# Designing a minibinder for a LysR family transcriptional regulator

The target was a LysR family transcriptional regulator from Actinomycetes.

Target sequence: MDTRKLKYFLAVVDHDGFNRAAEHLLIAQPSLSQTIASLEKDLGVPLFHRIGRRAILSEAGKELVGPARLVMRDLDAAQSAVQALRGVRSGRLDITTMPSPGI

Starting binder sequence: SMTRAETNEALAEILARGATKDEKKLEKFKKEMKEAKKTAKSEDEAVEKIMILLVLFFEEVEEDDNNN

Backbone model:
């Protein structure tokens, strides 16, 4: 499951820069920059502005932080729910003792 | 200005497009998200359905790649 666009965006935010984020992610900084540029293209807006040697969040970048964190959390919860559902079906449990899935 | 469900739908589409170039799968996924929003009883339910659809989409794409 590829969530790199949001994961890398949040890493740049959390580590205050592309170099520090790449170091934490154990990837090359050009790979991180390319992934962020791809996300900016998908959204049609910049998420960072280069001011001198610093990368500063744009207004769109500031607006994306909260939703990006929630999507990552909601996706983790959804993955757990799908795994639980597949465990029930894979285990061939007695269906009469379990509630029907509501999804 | 966007709701949480609308935001999650937009972000889910971005992630899905990064996972495959199969336009039929992408169009089906987009329709499923729109239907989930339409039928959901709350924002929380819409968000939950959209995220579950995305997990299932990734699994389908990964299974097809492994079988090819």
């Amino acid at each position: 499951m590829d969530t790199r666009k949001l994961k890398y965006f949040l890493a740049v935010v959390d580590h205050d820069g592309f170099n520090r984020a790449a170091e934490h992610l154990l990837i090359a900084q050009p790979s991180l920059s390319q992934t962020i540029a791809s996300l900016e293209k998908d959204l049609g807006v910049p998420l960072f502005h280069r001011i001198g040697r610093r990368a500063i969040l744009s207004e769109a970048g500031k607006e994306l932080v909260g939703p990006a964190r929630l999507v990552m959390r909601d996706l983790d919860a959804a993955q757990s729910a799908v795994q639980a559902l597949r465990g029930v079906r894979s285990g061939r449990l007695d269906i009469t003792t379990m509630p029907s899935p509501g999804i | 200005s966007m709701t949480r469900a609308e935001t999650n739908e937009a972000l889910a589409e971005i992630l899905a497009r990064g996972a495959t170039k199969d336009e039929k799968k992408l169009e089906k996924f987009k329709k499923e998200m729109k239907e989930a929003k339409k039928t959901a009883k709350s924002e929380d339910e819409a968000v939950e359905k959209i995220m579950i659809l995305l997990v299932l989409f990734f699994e389908e794409v990964e299974e097809d790649d492994n079988n090819n």

Every structure and outcome here came from computation, not from an experiment.

## Along the binder's helices

Trial 1 combined I14M in helix 1 with V55Y in helix 3. Against the baseline, then the starting design, the pair likely lost on binding. I14 had rested against the target's D42 and L43, and methionine reached L39 as well. V55 had touched the target's A78, Q79 and V82, and tyrosine traded A78 for M1. Elsewhere, the binder's N8 came away from the target's V71, and its M51 from the target's L75. The new side chains may have disturbed the fit, though neither could be blamed individually.

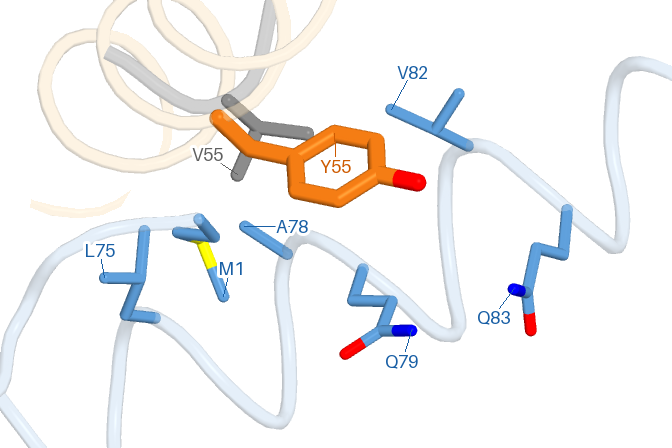
V55Y near the target's M1, A78, Q79 and V82, with the old side chain in gray, the new one in orange and target residues in blue. Here and below, any dashes link polar atoms that lie close in one sampled model; the text counts only contacts that most of the models share.

In trial 2, grafting G18Y onto the baseline greatly loosened its predicted grip. G18, in helix 1, had made no consistent contact, yet the variant could not be placed reliably on the target. Glycine has no side chain and allows unusual backbone angles, so a tyrosine may have crowded the target or strained the binder.

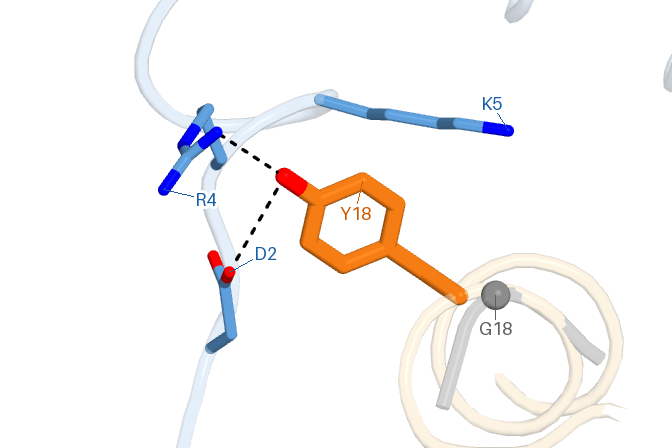
G18Y with the target's D2, R4 and K5.

Trial 3 tested R4L, near the start of helix 1, which was likely detrimental to binding. The arginine had formed a salt bridge with the target's D74, whereas leucine found no lasting partner. The binder's E62 also lost its hydrogen bond to the backbone of the target's M1. Removing the charge pair was the simplest explanation.

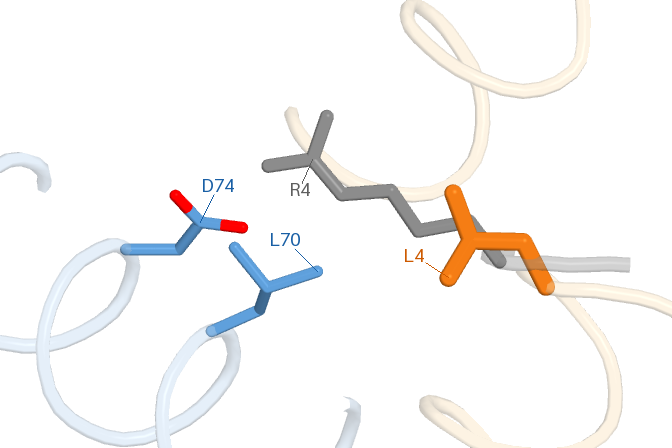
R4L beside the target's L70 and D74.

## The nonpolar face

Trial 4 altered helix 3 with L54W, and the modelled grip became far looser. L54 had packed against the target's L75, but tryptophan left no trustworthy binding arrangement. Both side chains are hydrophobic, so the likelier difficulty was fitting a rigid double ring into a space that suited leucine.

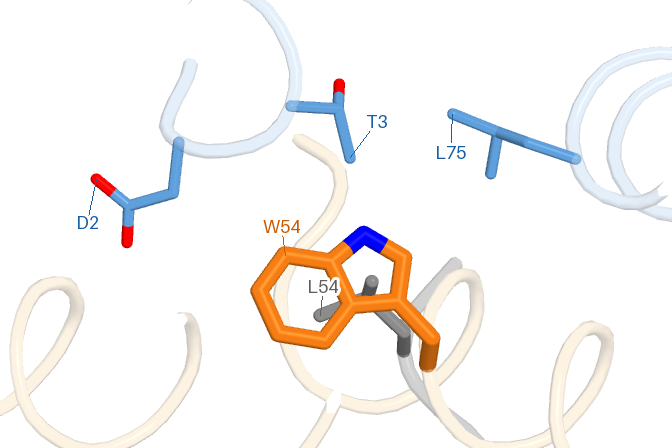
L54W with the target's D2, T3 and L75.

Trial 5 put L15H into helix 1, and the target was predicted to find this a much looser partner. L15 had lain against the target's L6, a leucine pairing that shields both from water. With histidine, the binder's position became uncertain. A polar ring was probably a poor substitute on this oily surface.

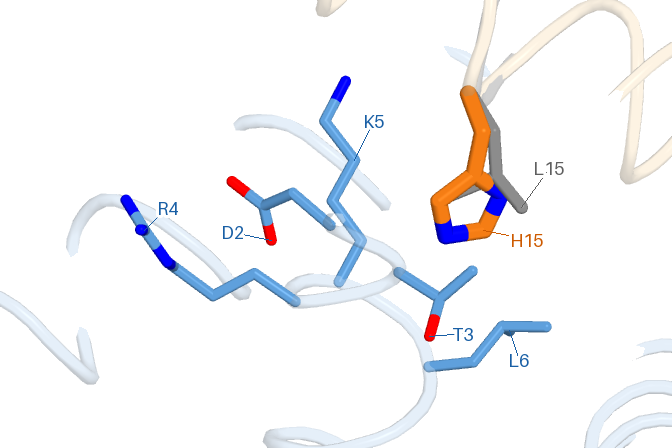
L15H near the target's T3, K5 and L6.

For trial 6, the computed outcome of L56S was strongly negative for binding. L56, in helix 3, had covered the target's V82, and the serine variant had no convincing placement. Small, polar and less inclined to form a helix, serine may have weakened both the contact and the structure behind it.

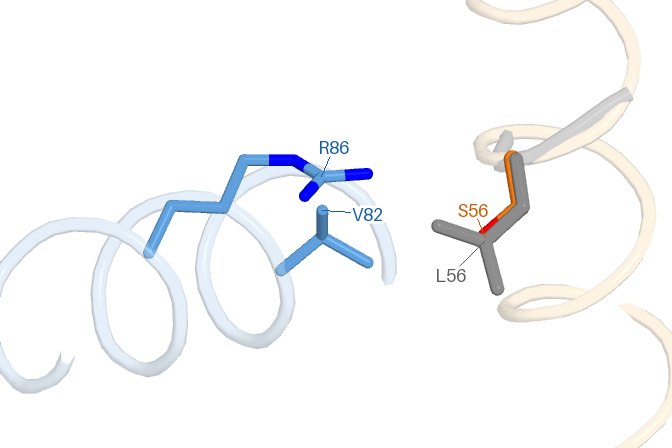
L56S, with the variant laid onto the earlier design's pose, beside the target's V82 and R86.

In trial 7, I52A likely lost heavily to the baseline on binding. I52, also in helix 3, had touched the target's A78, and the alanine variant did not settle into a dependable complex. Alanine is nonpolar and favors helices, which pointed to lost volume as the problem, whether at the interface or inside the binder.

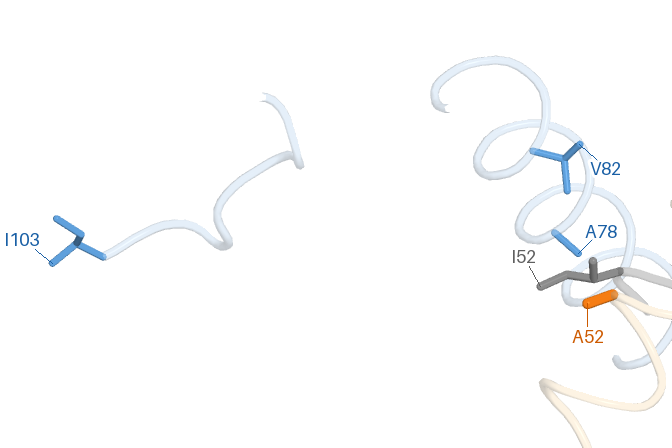
I52A with the target's A78, V82 and I103.

## Charged positions and the middle of helix 1

Grafting R4Q onto the baseline in trial 8 loosened its predicted grip. Glutamine brushed the target's L70, but the salt bridge to D74 was gone. Since both a nonpolar and a neutral polar replacement had fared worse than arginine, positive charge with a long reach appeared to matter here.

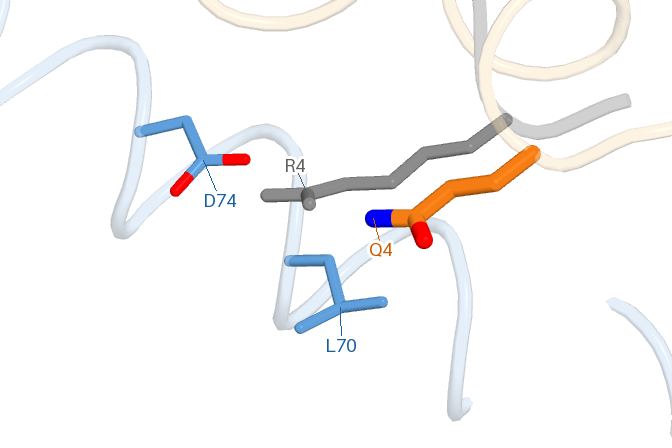
R4Q beside the target's L70 and D74.

Trial 9 paired R17K in helix 1 with K49E in helix 3, and together they were likely neutral for binding. Neither position held a steady contact before or after. The first mutation preserved a charge and the second reversed one, apparently too far from any partner to register. Neither was kept.

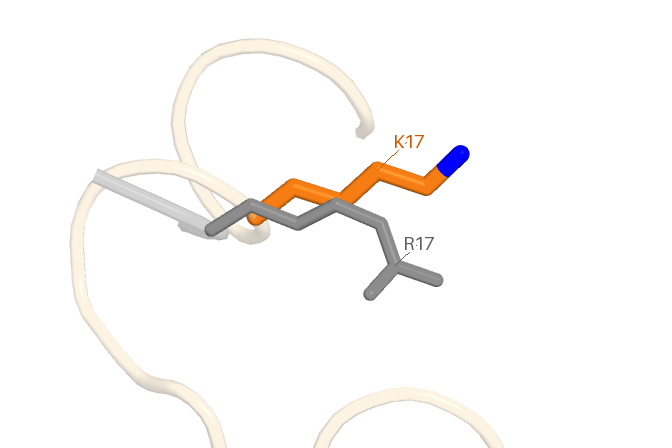
R17K, with no target residue close enough to be drawn.

Trial 10 altered the binder with L11Y in helix 1 and E59D in helix 3, sharply loosening its modelled grip. L11 had nestled among the target's L6, L64, P67 and V71, and tyrosine retained all but P67. Aspartate preserved the salt bridge that E59 had made with the target's R86. These modest contact changes did not account for so large a drop. A bulky ring in the hydrophobic cluster, a shorter reach to R86, or both could have contributed.

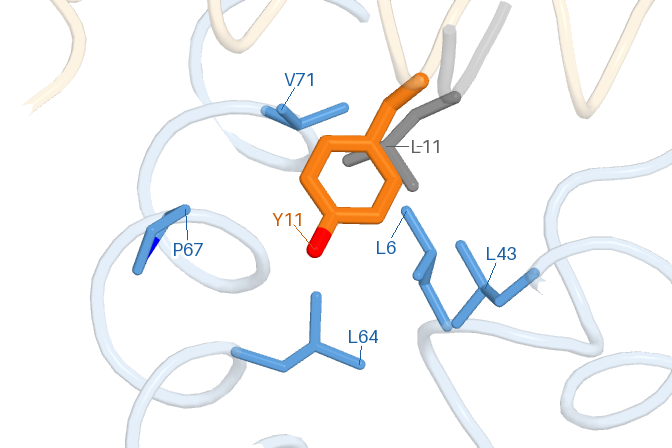
L11Y among the target's L6, L43, L64, P67 and V71.

## The edges of the interface

With A10M engineered into helix 1 in trial 11, the target was expected to find the binder a tighter partner. Alanine had made no regular contact, while the longer methionine reached the target's L43, which the binder's I14 already touched. Covering more of this leucine plausibly outweighed the loss of the hydrogen bond between the binder's E62 and the target's M1 backbone. A10M became part of the baseline.

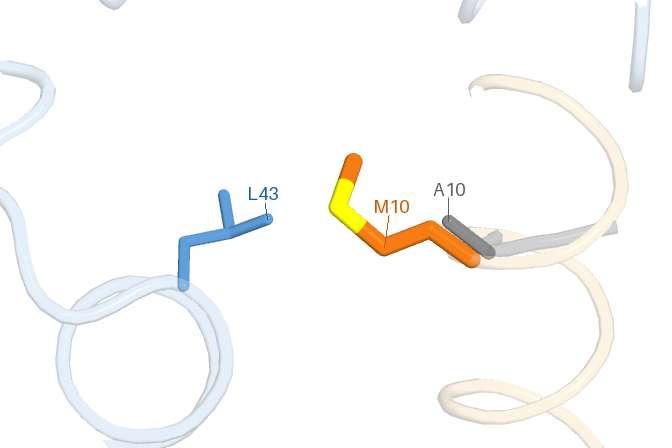
A10M beside the target's L43.

Trial 12 combined K21D, in a loop, with E48R, in helix 3, and the computed outcome was positive for binding. Neither position made a persistent contact in either design, so contacts did not explain the gain. The opposite charge reversals left the net charge unchanged, but may have improved its distribution. Both joined the baseline, with no way to divide the credit.

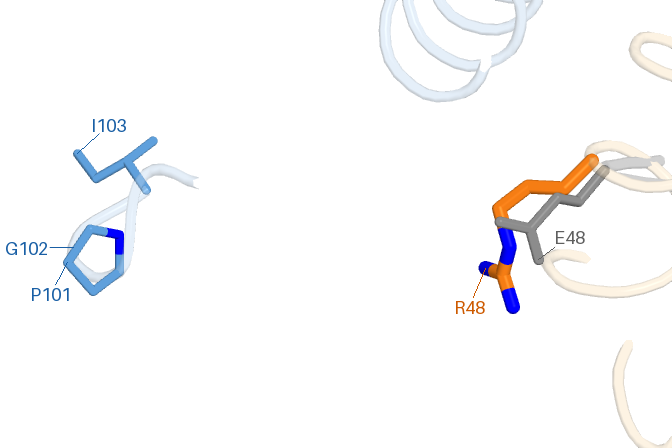
E48R with the target's P101, G102 and I103.

## Helix 3, from the target's M1 to R86

In trial 13, L54Y likely lost on binding against the updated baseline. Tyrosine kept leucine's contact with the target's L75, reached M1 and formed a hydrogen bond to the backbone of D2. However, the binder's F58 lost its own contact with the target's M1. Together with the tryptophan result, this suggested that large rings at position 54 disrupted the surrounding packing, even when they made new contacts.

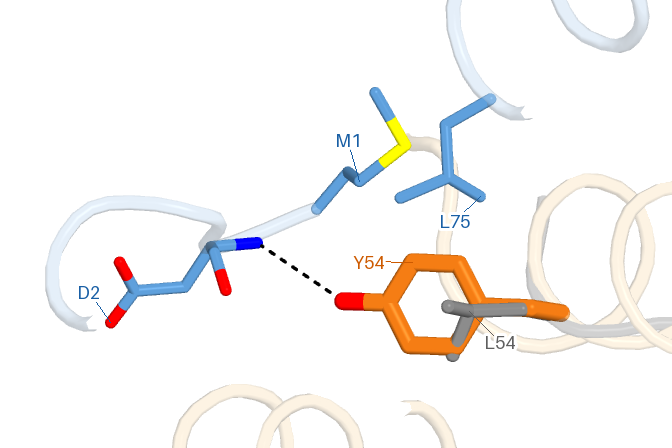
L54Y with the target's M1, D2 and L75.

Grafting E59S onto the baseline in trial 14 greatly weakened its predicted grip. Glutamate had formed a salt bridge with the target's R86, which the short, uncharged serine only grazed. That charge pair therefore looked like an important anchor. Aspartate had retained it in trial 10, but the accompanying L11Y left open whether the shorter acid would suffice.

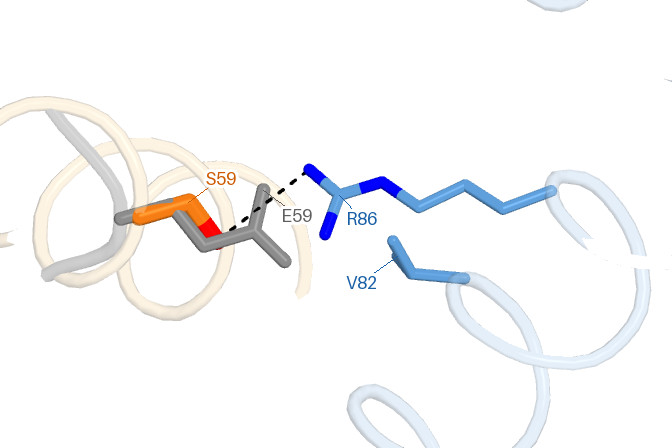
E59S beside the target's V82 and R86.

## Helix 1, from the target's D74 to L43

Trial 15 introduced N8H, which was likely highly beneficial for binding. In the baseline, N8 touched the target's V71 but no longer showed the hydrogen bond to D74 seen in the starting design. Histidine made that bond, kept V71 and reached L70, while the binder's M51 also gained contact with the target's V71. A ring that can both pack and donate a hydrogen bond seemed well suited to this boundary between nonpolar and acidic residues. N8H was carried forward.

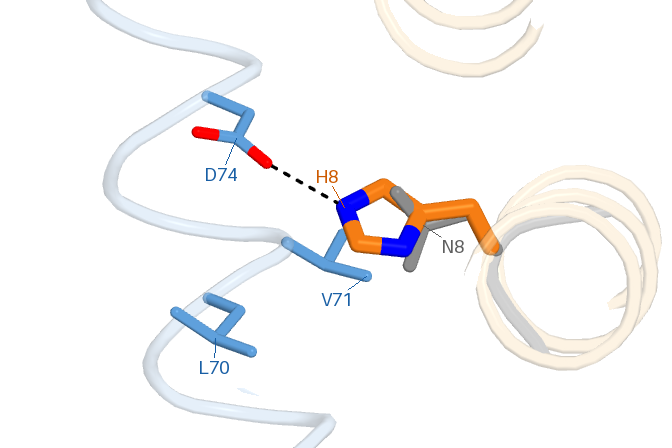
N8H with the target's L70, V71 and D74.

Trial 16 altered the binder with M10F, leaving its modelled grip about as it was. Phenylalanine lay against the target's L43 just as methionine had, while the binder's L11 lost touch with the target's L6. Either large nonpolar side chain seemed able to cover L43, and methionine stayed.

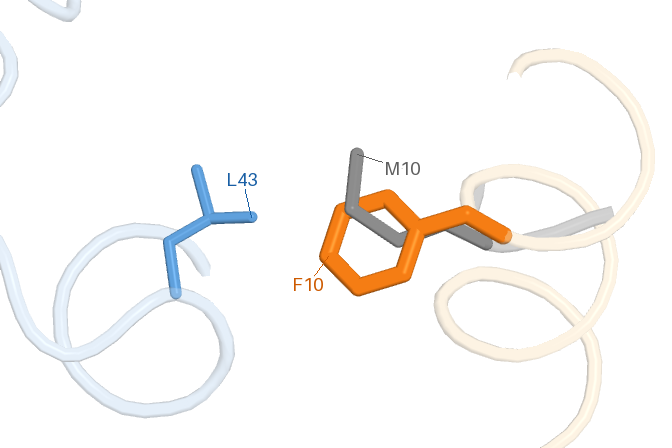
M10F beside the target's L43.

## The complex as a whole

The best design came from trial 15 and carried N8H, A10M, K21D and E48R. It was predicted to bind far better than the starting design, with a confidently modelled interface.

Final binder sequence: SMTRAETHEMLAEILARGATDDEKKLEKFKKEMKEAKKTAKSEDEAVRKIMILLVLFFEEVEEDDNNN

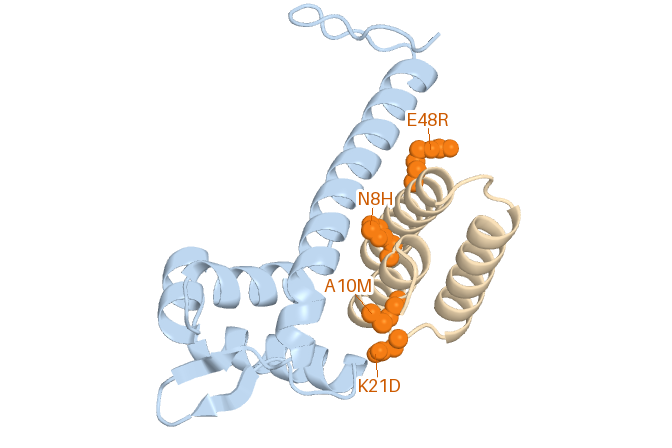
The whole final complex, with the target in pale blue, the binder in pale orange and the side chains that differ from the start as orange spheres.

## What this target wants from a binder

The predictions favored a closely fitted nonpolar face spread across helices 1 and 3. In helix 1, L11 met the target's L6, L64, P67 and V71, L15 added cover over L6, and I14 shared the target's L43 with a methionine or phenylalanine at position 10. In helix 3, M51, L54 and V55 lay along the target's helix from V71 to V82, while F58 met its N-terminus. Substantial hydrophobic side chains were also preferred at binder positions 52 and 56, although neither made a steady contact in the final model.

Around that face, the predictions favored arginine at position 4 and histidine at position 8, both engaging the target's D74, and glutamate at position 59 opposite the target's R86. The binder's D21 and R48 were supported only as a pair.

The computed results argued against removing either salt bridge, shrinking positions 52 or 56, placing a polar ring at 15, or putting large aromatic side chains at 18 or 54. Tyrosines at 11 and 55 were suspect, but were tested only alongside other mutations. Extra bulk looked most useful where it reached nearby target surface without displacing its neighbors.